The target was a bacterial oxalate decarboxylase.

Target sequence: MATTVAAALVTMPPGAVREMHWHPNADEWQYYISGQARMTVFDTGPNARTTDFSAGDIGYVPRNLGHYVENVGDTDVQFVGVFRAPRYEEVSLSNWLAHTPPRLVAQHLNIDEKLIAQWPDTSPGVMPKT

Starting minibinder: DVRVYLITLEVDDDGGHVRVHASEPIEVTPEMVAILREFADAMDRGDPWFIRARDLRDLFERLVRVLLRQ

Backbone model:
């Protein structure tokens, strides 16, 4: 019988954020290896749940829920996620916006379209501190 | 200075062949595949409400040990 599993190892320097995204094909079980992390998961309705994580902690993100992880410490955060799925899949904020007509992005965000022209057309996955 | 921040690994084991895809050049070992099979079995065994963090913690600690040897 086929066994399909995907995993993601994430490394986040201080001040970085694992960008907003969700996984359409599986729940995510996470294990935090090092550093001090803060994850927000958008639950159904108008609620968001924010939880802090450190080494040895286990996180859980239900399938389809948007979330991000922030490094709130002064050392790297590492964590690994595991998915019961044939492929690692995500829908990310940056990738979604990069594949949306700039005019419509500007309309949604109420910003100047020229600001969007400079945005990358690929998802970086982890956003460094600005 | 470019640093790889997200590495993914996908394993498909059909009992006769193991197919592995990694987003970066990492060494995928038989031990790593075996640990991931145990994850799949654990996730398949029950309702998510009955999965115990203790069981997953042991699997995660083994997986991390192998992954960080890269």
């Amino acid at each position: 019988m086929a066994t399909t599993v995907a995993a993601a190892l994430v490394t986040m320097p201080p001040g970085a954020v694992r960008e907003m995204h969700w996984h359409p094909n599986a729940d995510e079980w996470q294990y935090y290896i090092s550093g001090q992390a803060r994850m927000t998961v958008f639950d159904t309705g108008p609620n968001a749940r924010t939880t802090d994580f450190s080494a040895g902690d286990i996180g859980y993100v239900p399938r389809n829920l948007g979330h991000y992880v922030e490094n709130v410490g002064d050392t790297d955060v590492q964590f690994v996620g595991v998915f019961r799925a044939p492929r690692y899949e995500e829908v990310s904020l940056s990738n979604w916006l990069a594949h949306t007509p700039p005019r419509l992005v500007a309309q949604h965000l109420n910003i100047d379209e020229k600001l969007i022209a400079q945005w990358p057309d690929t998802s970086p996955g982890v956003m460094p501190k600005t | 200075d470019v640093r790889v921040y997200l590495i993914t690994l996908e394993v498909d084991d059909d009992g006769g062949h193991v197919r592995v895809h990694a987003s970066e050049p990492i060494e995928v070992t038989p031990e790593m595949v075996a640990i991931l099979r145990e994850f799949a079995d654990a996730m398949d065994r029950g309702d998510p409400w009955f999965i115990r963090a203790r069981d997953l913690r042991d699997l995660f600690e083994r997986l991390v040990r192998v992954l960080l040897r890269q």

All structures here were modelled, and every reported effect on binding came from a computed assessment of the interface, not from an experiment.

## Trial 1: positions 39 and 60

Changing the binder's Phe39 to Met and Phe60 to Val made it a far poorer predicted binder. Phe39, in the first helix, had rested on the target's Val82, while Phe60, in the second, had covered the target's Trp29, Gln30, Tyr31, Val80 and Val82. The variant could not be placed reliably, perhaps because the replacements filled this largely hydrophobic surface less well. The starting sequence remained the working design.

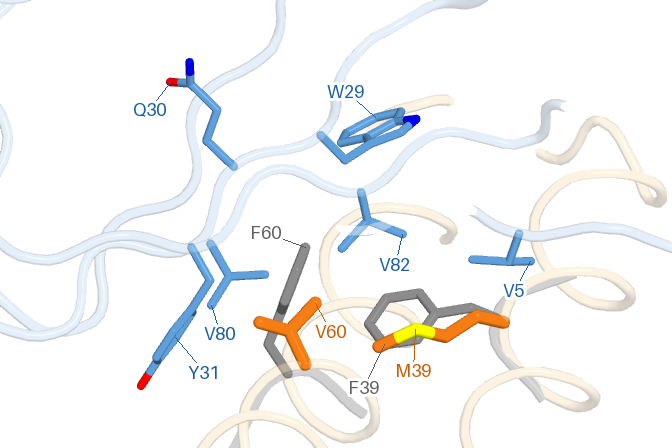
Phe39 to Met and Phe60 to Val near the target's Trp29, Tyr31 and Val82, with old side chains gray, new ones orange and target residues blue. Each close-up shows one of several predicted models, with close polar atoms joined by dashes; a bond that most other predictions lack is treated as absent in the text.

## Trial 2: positions 11 and 14

With Val11 to Ala and Asp14 to Glu, the binder ranked worse. Val11 had paired its backbone with the target's Val5, whereas alanine only grazed nearby residues, and Glu14 lost the contact with the target's Ala2. The binder's first strand slipped, its Tyr5 bonding to the target's Leu9 instead of Thr11. Valine favors strands more than alanine does, which may have contributed.

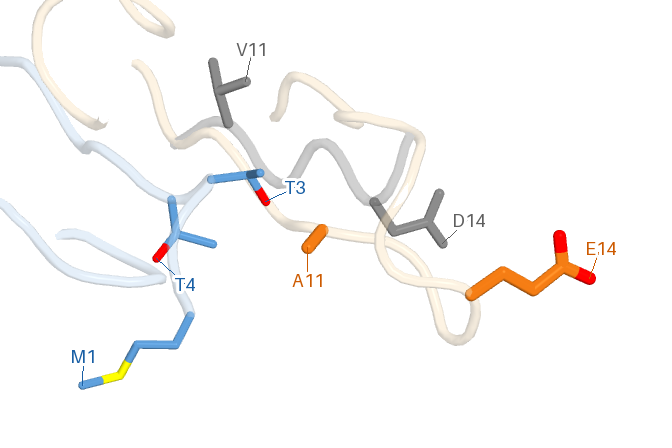
Val11 to Ala and Asp14 to Glu near the target's Met1, Thr3 and Thr4, with the old binder overlaid on the new pose.

## Trial 3: positions 14 and 60

Predicted affinity fell sharply with Asp14 to Ile and Phe60 to Lys, and no dependable pose emerged. The loop residue Asp14 had touched only the target's Ala2, so the likelier cause was lysine, which offered a charge where an aromatic ring had met the target's Trp29, Tyr31 and neighboring valines.

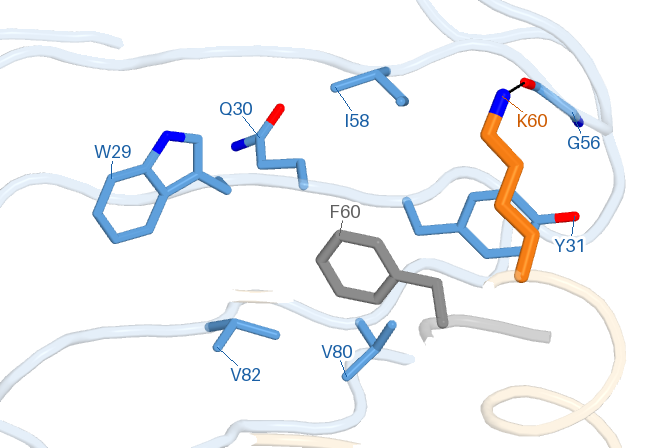
Phe60 to Lys beside the target's Trp29, Tyr31, Val80 and Val82.

## Trial 4: positions 36 and 57

The variant carrying Leu36 to Met and Arg57 to Glu underperformed in silico. Methionine kept leucine's contact with the target's Val5. Arg57, in the second helix, had hydrogen-bonded to the backbone of the target's Gly56, but glutamate, a poor partner for a backbone carbonyl, merely brushed the target's Ile58. The pose also moved, disrupting the original strand pairing.

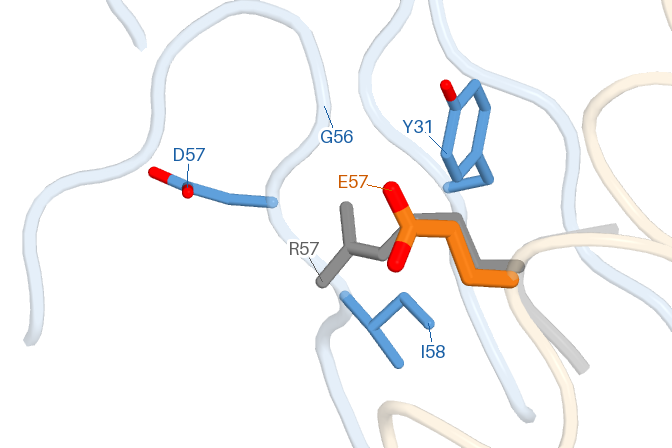
Arg57 to Glu near the target's Gly56, Asp57 and Ile58.

## Trial 5: positions 3 and 43

Arg3 to Ala, together with Met43 to Pro, ranked far worse. The binder's Arg3 had formed a salt bridge with the target's Asp76, and Met43 had lain against the target's Val82 and Arg84. The resulting complex was too uncertain to interpret, although proline could plausibly have distorted the first helix as well as removing a long hydrophobic side chain.

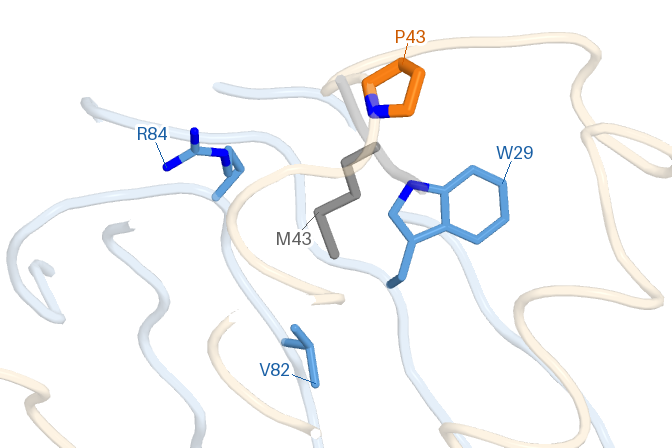
Met43 to Pro, overlaid on the earlier pose, near the target's Trp29, Val82 and Arg84.

## Trial 6: positions 7 and 63

A much poorer predicted binder resulted from Ile7 to Leu and Leu63 to Arg, with no trustworthy pose. Ile7 had paired its backbone with the target's Leu9, and Leu63 had sat at the fringe of the target's Val80 and Val82. Either the weaker strand preference of leucine or a charge beside those valines might have been responsible.

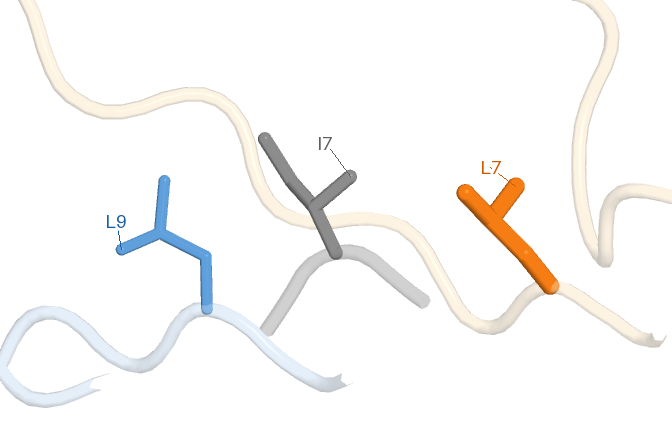
Ile7 to Leu, overlaid on the earlier pose, beside the target's Leu9.

## Trial 7: positions 13 and 60

Asp13 to Asn and Phe60 to Met lowered predicted affinity steeply. Asn13 still hydrogen-bonded to the target's Thr3, though no longer backbone to backbone. Met60 reached the target's Ile58 but let go of Trp29 and Val80, and the binder shifted, losing strand bonds. Valine, lysine and methionine had now each accompanied a large loss at position 60, suggesting that the broad, rigid ring mattered beyond hydrophobicity alone.

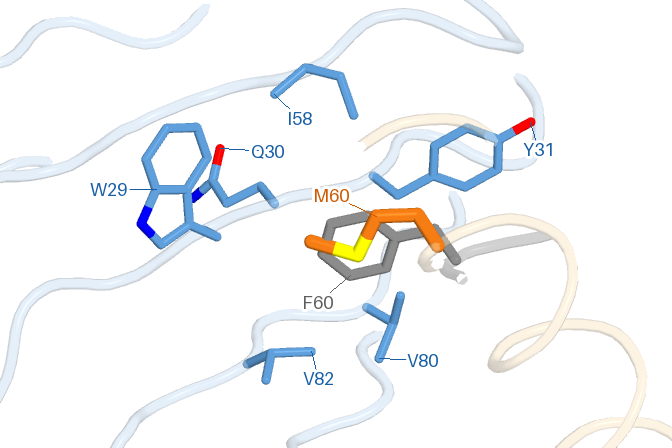
Phe60 to Met among the target's Trp29, Tyr31, Ile58, Val80 and Val82.

## Trial 8: positions 2, 3 and 52

The combination of Val2 to Ile, Arg3 to Thr and Arg52 to Met outperformed the working design in silico. Arg52, in the second helix, had made no lasting target contact, whereas methionine settled against the target's Trp29, a suitable partner for a flexible nonpolar side chain. Ile2 lightly touched the target's Thr11 and Val126. The salt bridge from position 3 disappeared, as did the contacts of the binder's Asp12 and Asp13, so the new packing may have outweighed those losses. All three changes were carried forward.

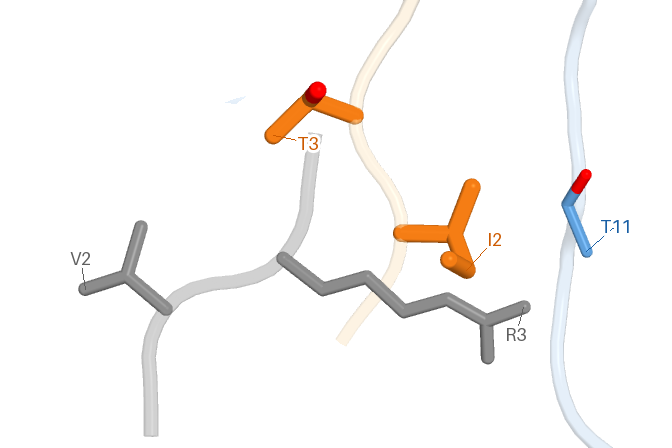
Val2 to Ile and Arg3 to Thr near the target's Thr11, with the old binder overlaid on the new pose.

## Trial 9: positions 39 and 57

The binder ranked far worse with Phe39 to Tyr and Arg57 to Leu, and its placement became uncertain. Tyrosine added a polar hydroxyl to a ring that had contacted the target's Val82. Leucine might have suited the target's Ile58, which Arg57 had also touched, but its side chain could not replace the hydrogen bond to the target's Gly56.

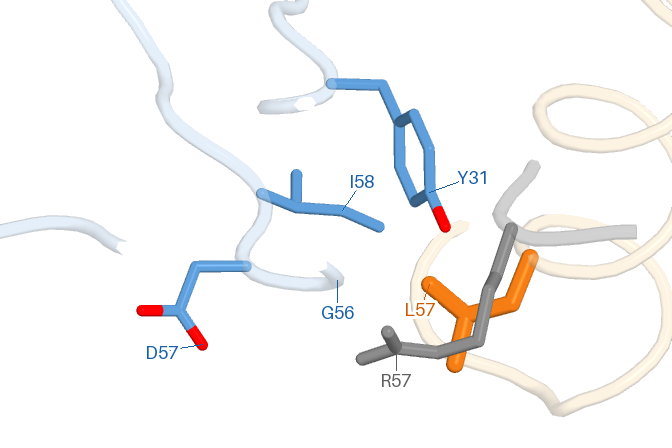
Arg57 to Leu near the target's Tyr31, Gly56 and Ile58.

## Trial 10: positions 44 and 61

After Asp44 to Glu and Glu61 to Gly, predicted affinity dropped greatly and no reliable complex was obtained. Asp44 had formed a salt bridge with the target's Arg84, and glutamate preserved the charge but altered its reach. Glycine removed the side chain that had leaned on the target's Tyr31 and may also have loosened the second helix.

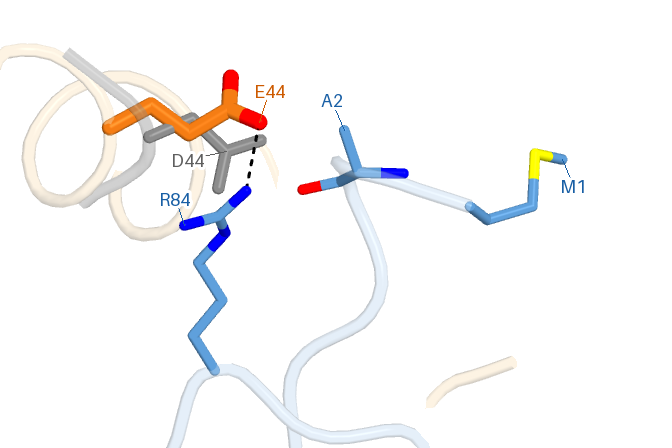
Asp44 to Glu near the target's Met1, Ala2 and Arg84.

## Trial 11: positions 1 and 58

Asp1 to Ser and Asp58 to Pro gave a better predicted binder. Asp1 had only skimmed the target's Pro13, and neither new residue made steady target contact, leaving no direct explanation. Elsewhere, the binder's Ile2 gained the target's Pro128 and its Val4 gained Pro124 and Val126, hinting at an indirect effect on the amino-terminal loop. Both changes entered the working design.

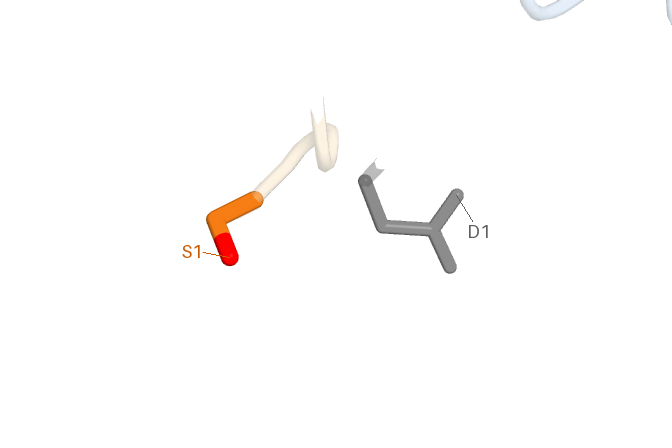
Asp1 to Ser, with the old binder overlaid on the new pose and no target residue close enough to draw.

## Trial 12: positions 11, 44 and 53

A variant with Val11 to Ile, Asp44 to Gly and Ala53 to Ser underperformed badly in silico. Ile11 lost the backbone bond to the target's Val5, while Ser53 retained alanine's contact with the target's Ile58. Glycine abolished the salt bridge to the target's Arg84, and a new hydrogen bond from the backbone of the binder's Ala40 to that arginine apparently did not make up for the losses.

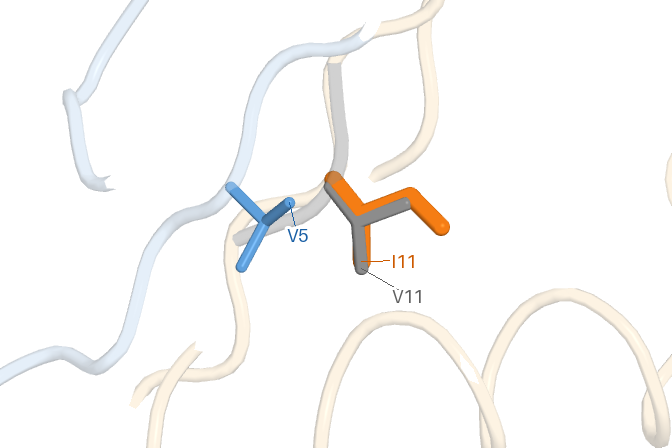
Val11 to Ile beside the target's Val5.

## Trial 13: positions 37 and 43

Arg37 to Glu and Met43 to Leu, both in the first helix, ranked much worse. Glu37 gained a contact with the target's Thr3 that arginine had not held. However, methionine had spanned the target's Trp29, Val82 and Arg84, whereas the shorter, branched leucine kept only Trp29. The pose shifted and the binder's amino-terminal loop lost its new packing, possibly because the helix was seated differently.

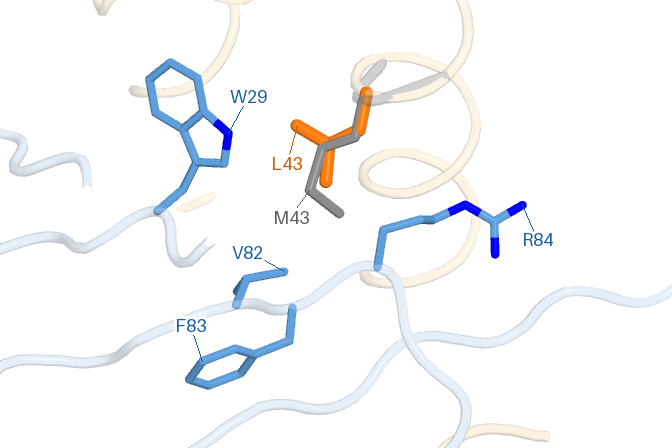
Met43 to Leu near the target's Trp29, Val82 and Arg84.

## Trial 14: positions 5 and 10

Predicted affinity rose with Tyr5 to Arg and Glu10 to Asp, both in the first strand. Arg5 kept the backbone bond to the target's Thr11 while giving up tyrosine's packing there. Asp10, like glutamate, lay against the target's Arg87, whose charge it complemented, and bonded to the backbone of the target's Tyr88.

These largely unchanged contacts did not explain the gain. It may have come from the amino-terminal loop, where the binder's Ile2 reached the target's Ala16 and its Val4 exchanged the target's Pro124 and Val126 for Met12 and Arg18. This variant became the working design.

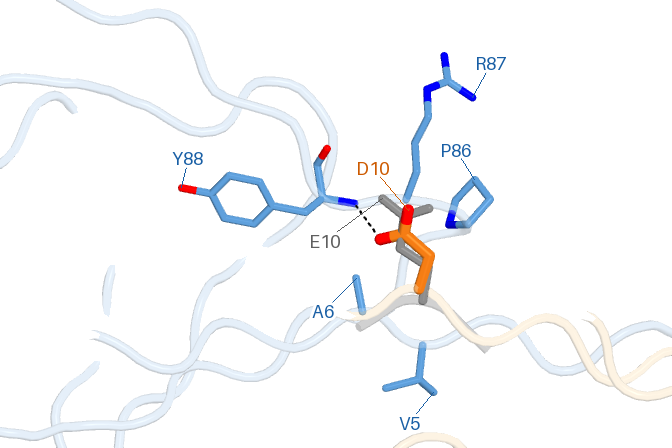
Glu10 to Asp beside the target's Pro86, Arg87 and Tyr88.

## Trial 15: positions 11, 43 and 49

With Val11 to Ile, Met43 to Leu and Trp49 to His, the design was a far poorer predicted binder. This time Ile11 kept its bond to the target's Val5, and Leu43 retained the target's Trp29 and Arg84. The clearest local loss was in the second helix, where tryptophan had pressed against the target's Trp29 and the smaller, more polar histidine hardly reached it. The loop contacts gained in the previous trial also vanished.

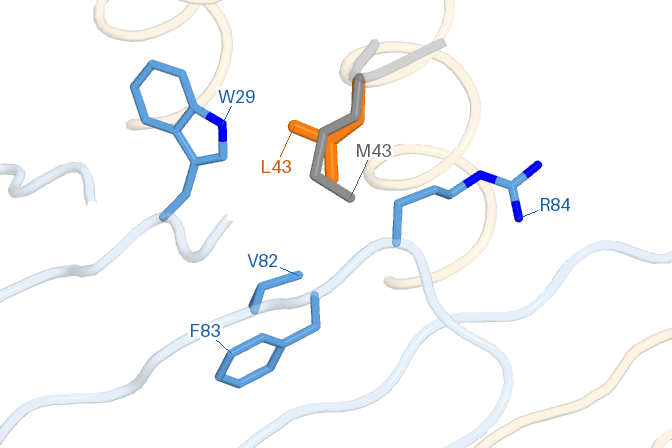
Met43 to Leu beside the target's Trp29, Val82, Phe83 and Arg84.

## Trial 16: positions 13 and 44

Asp13 to Pro and Asp44 to Gly caused a large fall in predicted affinity. Asp13, which had regained its backbone bond to the target's Thr3, gave way to a residue with no amide hydrogen, and the proline rested on the target's Met1 instead. Glycine again removed the salt bridge to the target's Arg84. The strand slid out of register, with the binder's Arg5 pairing to the target's Leu9.

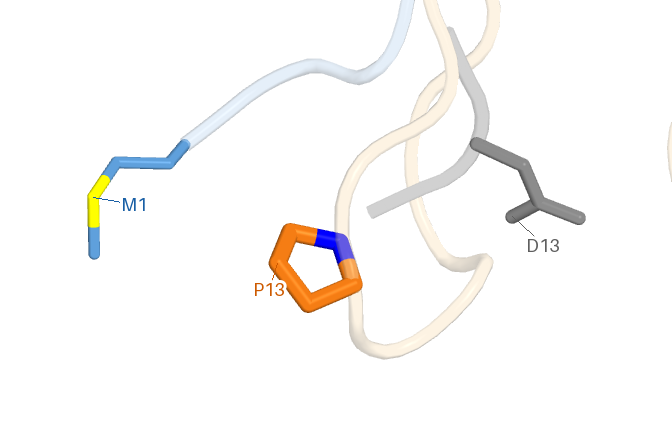
Asp13 to Pro near the target's Met1, with the old binder overlaid on the new pose.

## Trial 17: positions 4, 8 and 64

The binder underperformed in silico with Val4 to Ile, Thr8 to Ser and Val64 to Ala. Ile4 kept the target's Arg18 but traded Met12 for Val10, and Ala64 still met the target's Tyr31 and Ile33. Serine lost threonine's packing against the target's Tyr88. The strand's original pairing broke as the pose moved, perhaps partly because serine lacks the branch that favors an extended backbone.

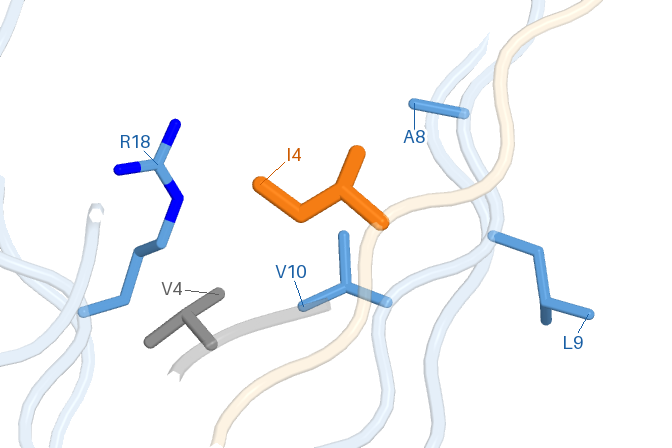
Val4 to Ile near the target's Val10 and Arg18, with the old binder overlaid on the new pose.

## Trial 18: positions 2, 7 and 36

Introducing Ile2 to Tyr, Ile7 to Phe and Leu36 to Asn left the binder ranked far worse. Tyr2 moved from the target's Gly15 and Ala16 to Val126, and Phe7 paired with the target's Ala7 rather than Leu9. Asn36 stayed against the target's Val5 and added hydrogen bonds to the target's backbone at Thr3 and Val5. These bonds came with a displaced strand, which probably cost more than they supplied.

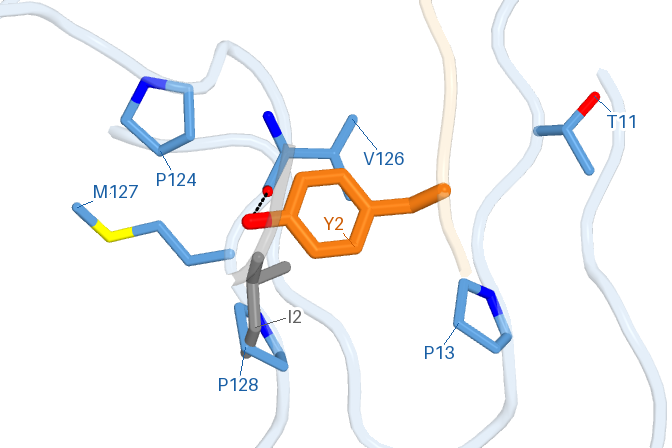
Ile2 to Tyr near the target's Pro13, Val126 and Pro128, with the old binder overlaid on the new pose.

## Trial 19: positions 11 and 61

Val11 to Ile with Glu61 to Gln yielded a poorer predicted binder. Glutamine preserved the contact with the target's Tyr31, but Ile11 lost the backbone bond to the target's Val5 and only brushed Thr3 and Thr4. Every variant with isoleucine here had fared worse, even the one that kept this bond, so its extra bulk may have been unfavorable, although it was never tested alone.

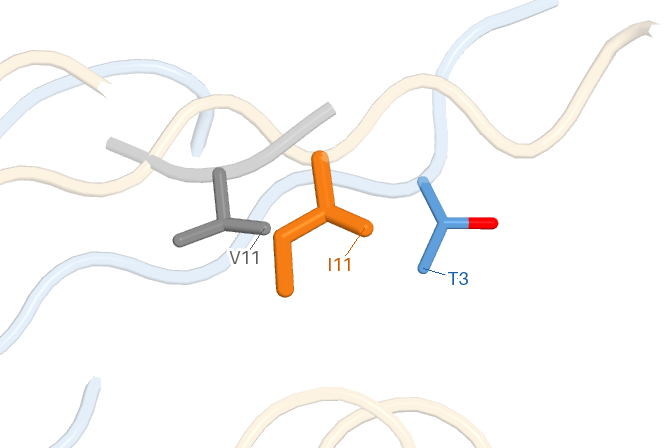
Val11 to Ile near the target's Thr3, with the old binder overlaid on the new pose.

## The resulting design

The best design overall was that of trial 14, which ranked far better than the start and had a confidently modelled interface. It carried Asp1 to Ser, Val2 to Ile, Arg3 to Thr, Tyr5 to Arg, Glu10 to Asp, Arg52 to Met and Asp58 to Pro.

Final sequence: SITVRLITLDVDDDGGHVRVHASEPIEVTPEMVAILREFADAMDRGDPWFIMARDLRPLFERLVRVLLRQ

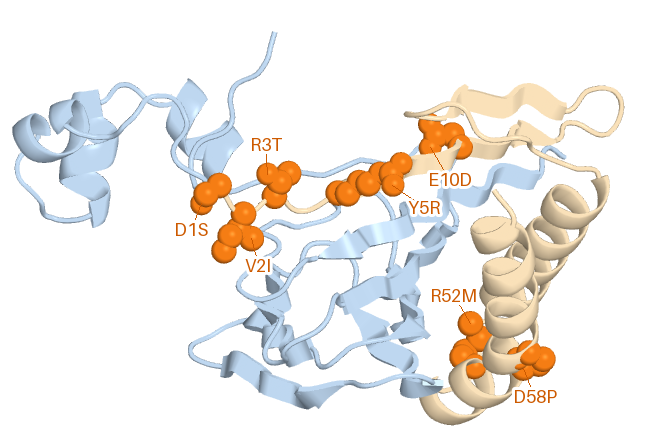
The final complex, with the target pale blue, the binder pale orange and the side chains that differ from the start shown as orange spheres.

## What the predictions favored

Because changes were always made in combination, preferences at single positions remained inferences. The predictions favored a binder strand held in register, with Arg5, Ile7, Leu9, Val11 and Asp13 paired to the target's Thr11, Leu9, Ala7, Val5 and Thr3, respectively. Branched side chains suited binder positions 7, 8 and 11, with valine preferred at 11, and the acidic Asp10 suited the target's Arg87. In the preceding loop, the binder's aliphatic Ile2 and Val4 fitted against the target's Ala16 and Met12.

On the helices, the predictions favored phenylalanine at binder positions 39 and 60 over the target's hydrophobic sheet around Val82. The target's Trp29 was best served by large nonpolar neighbors, namely the binder's Met43, Trp49, Met52 and Leu56. Polar anchors completed the interface, with the binder's Asp44 bridging to the target's Arg84 and its Arg57 bonding to the target's Gly56.

The predictions argued against smaller or charged residues at binder position 60, proline at 13 or 43, glycine at 44 or 61, and changes that shifted the strand's register. The gains instead came from variants that preserved this framework while altering its periphery.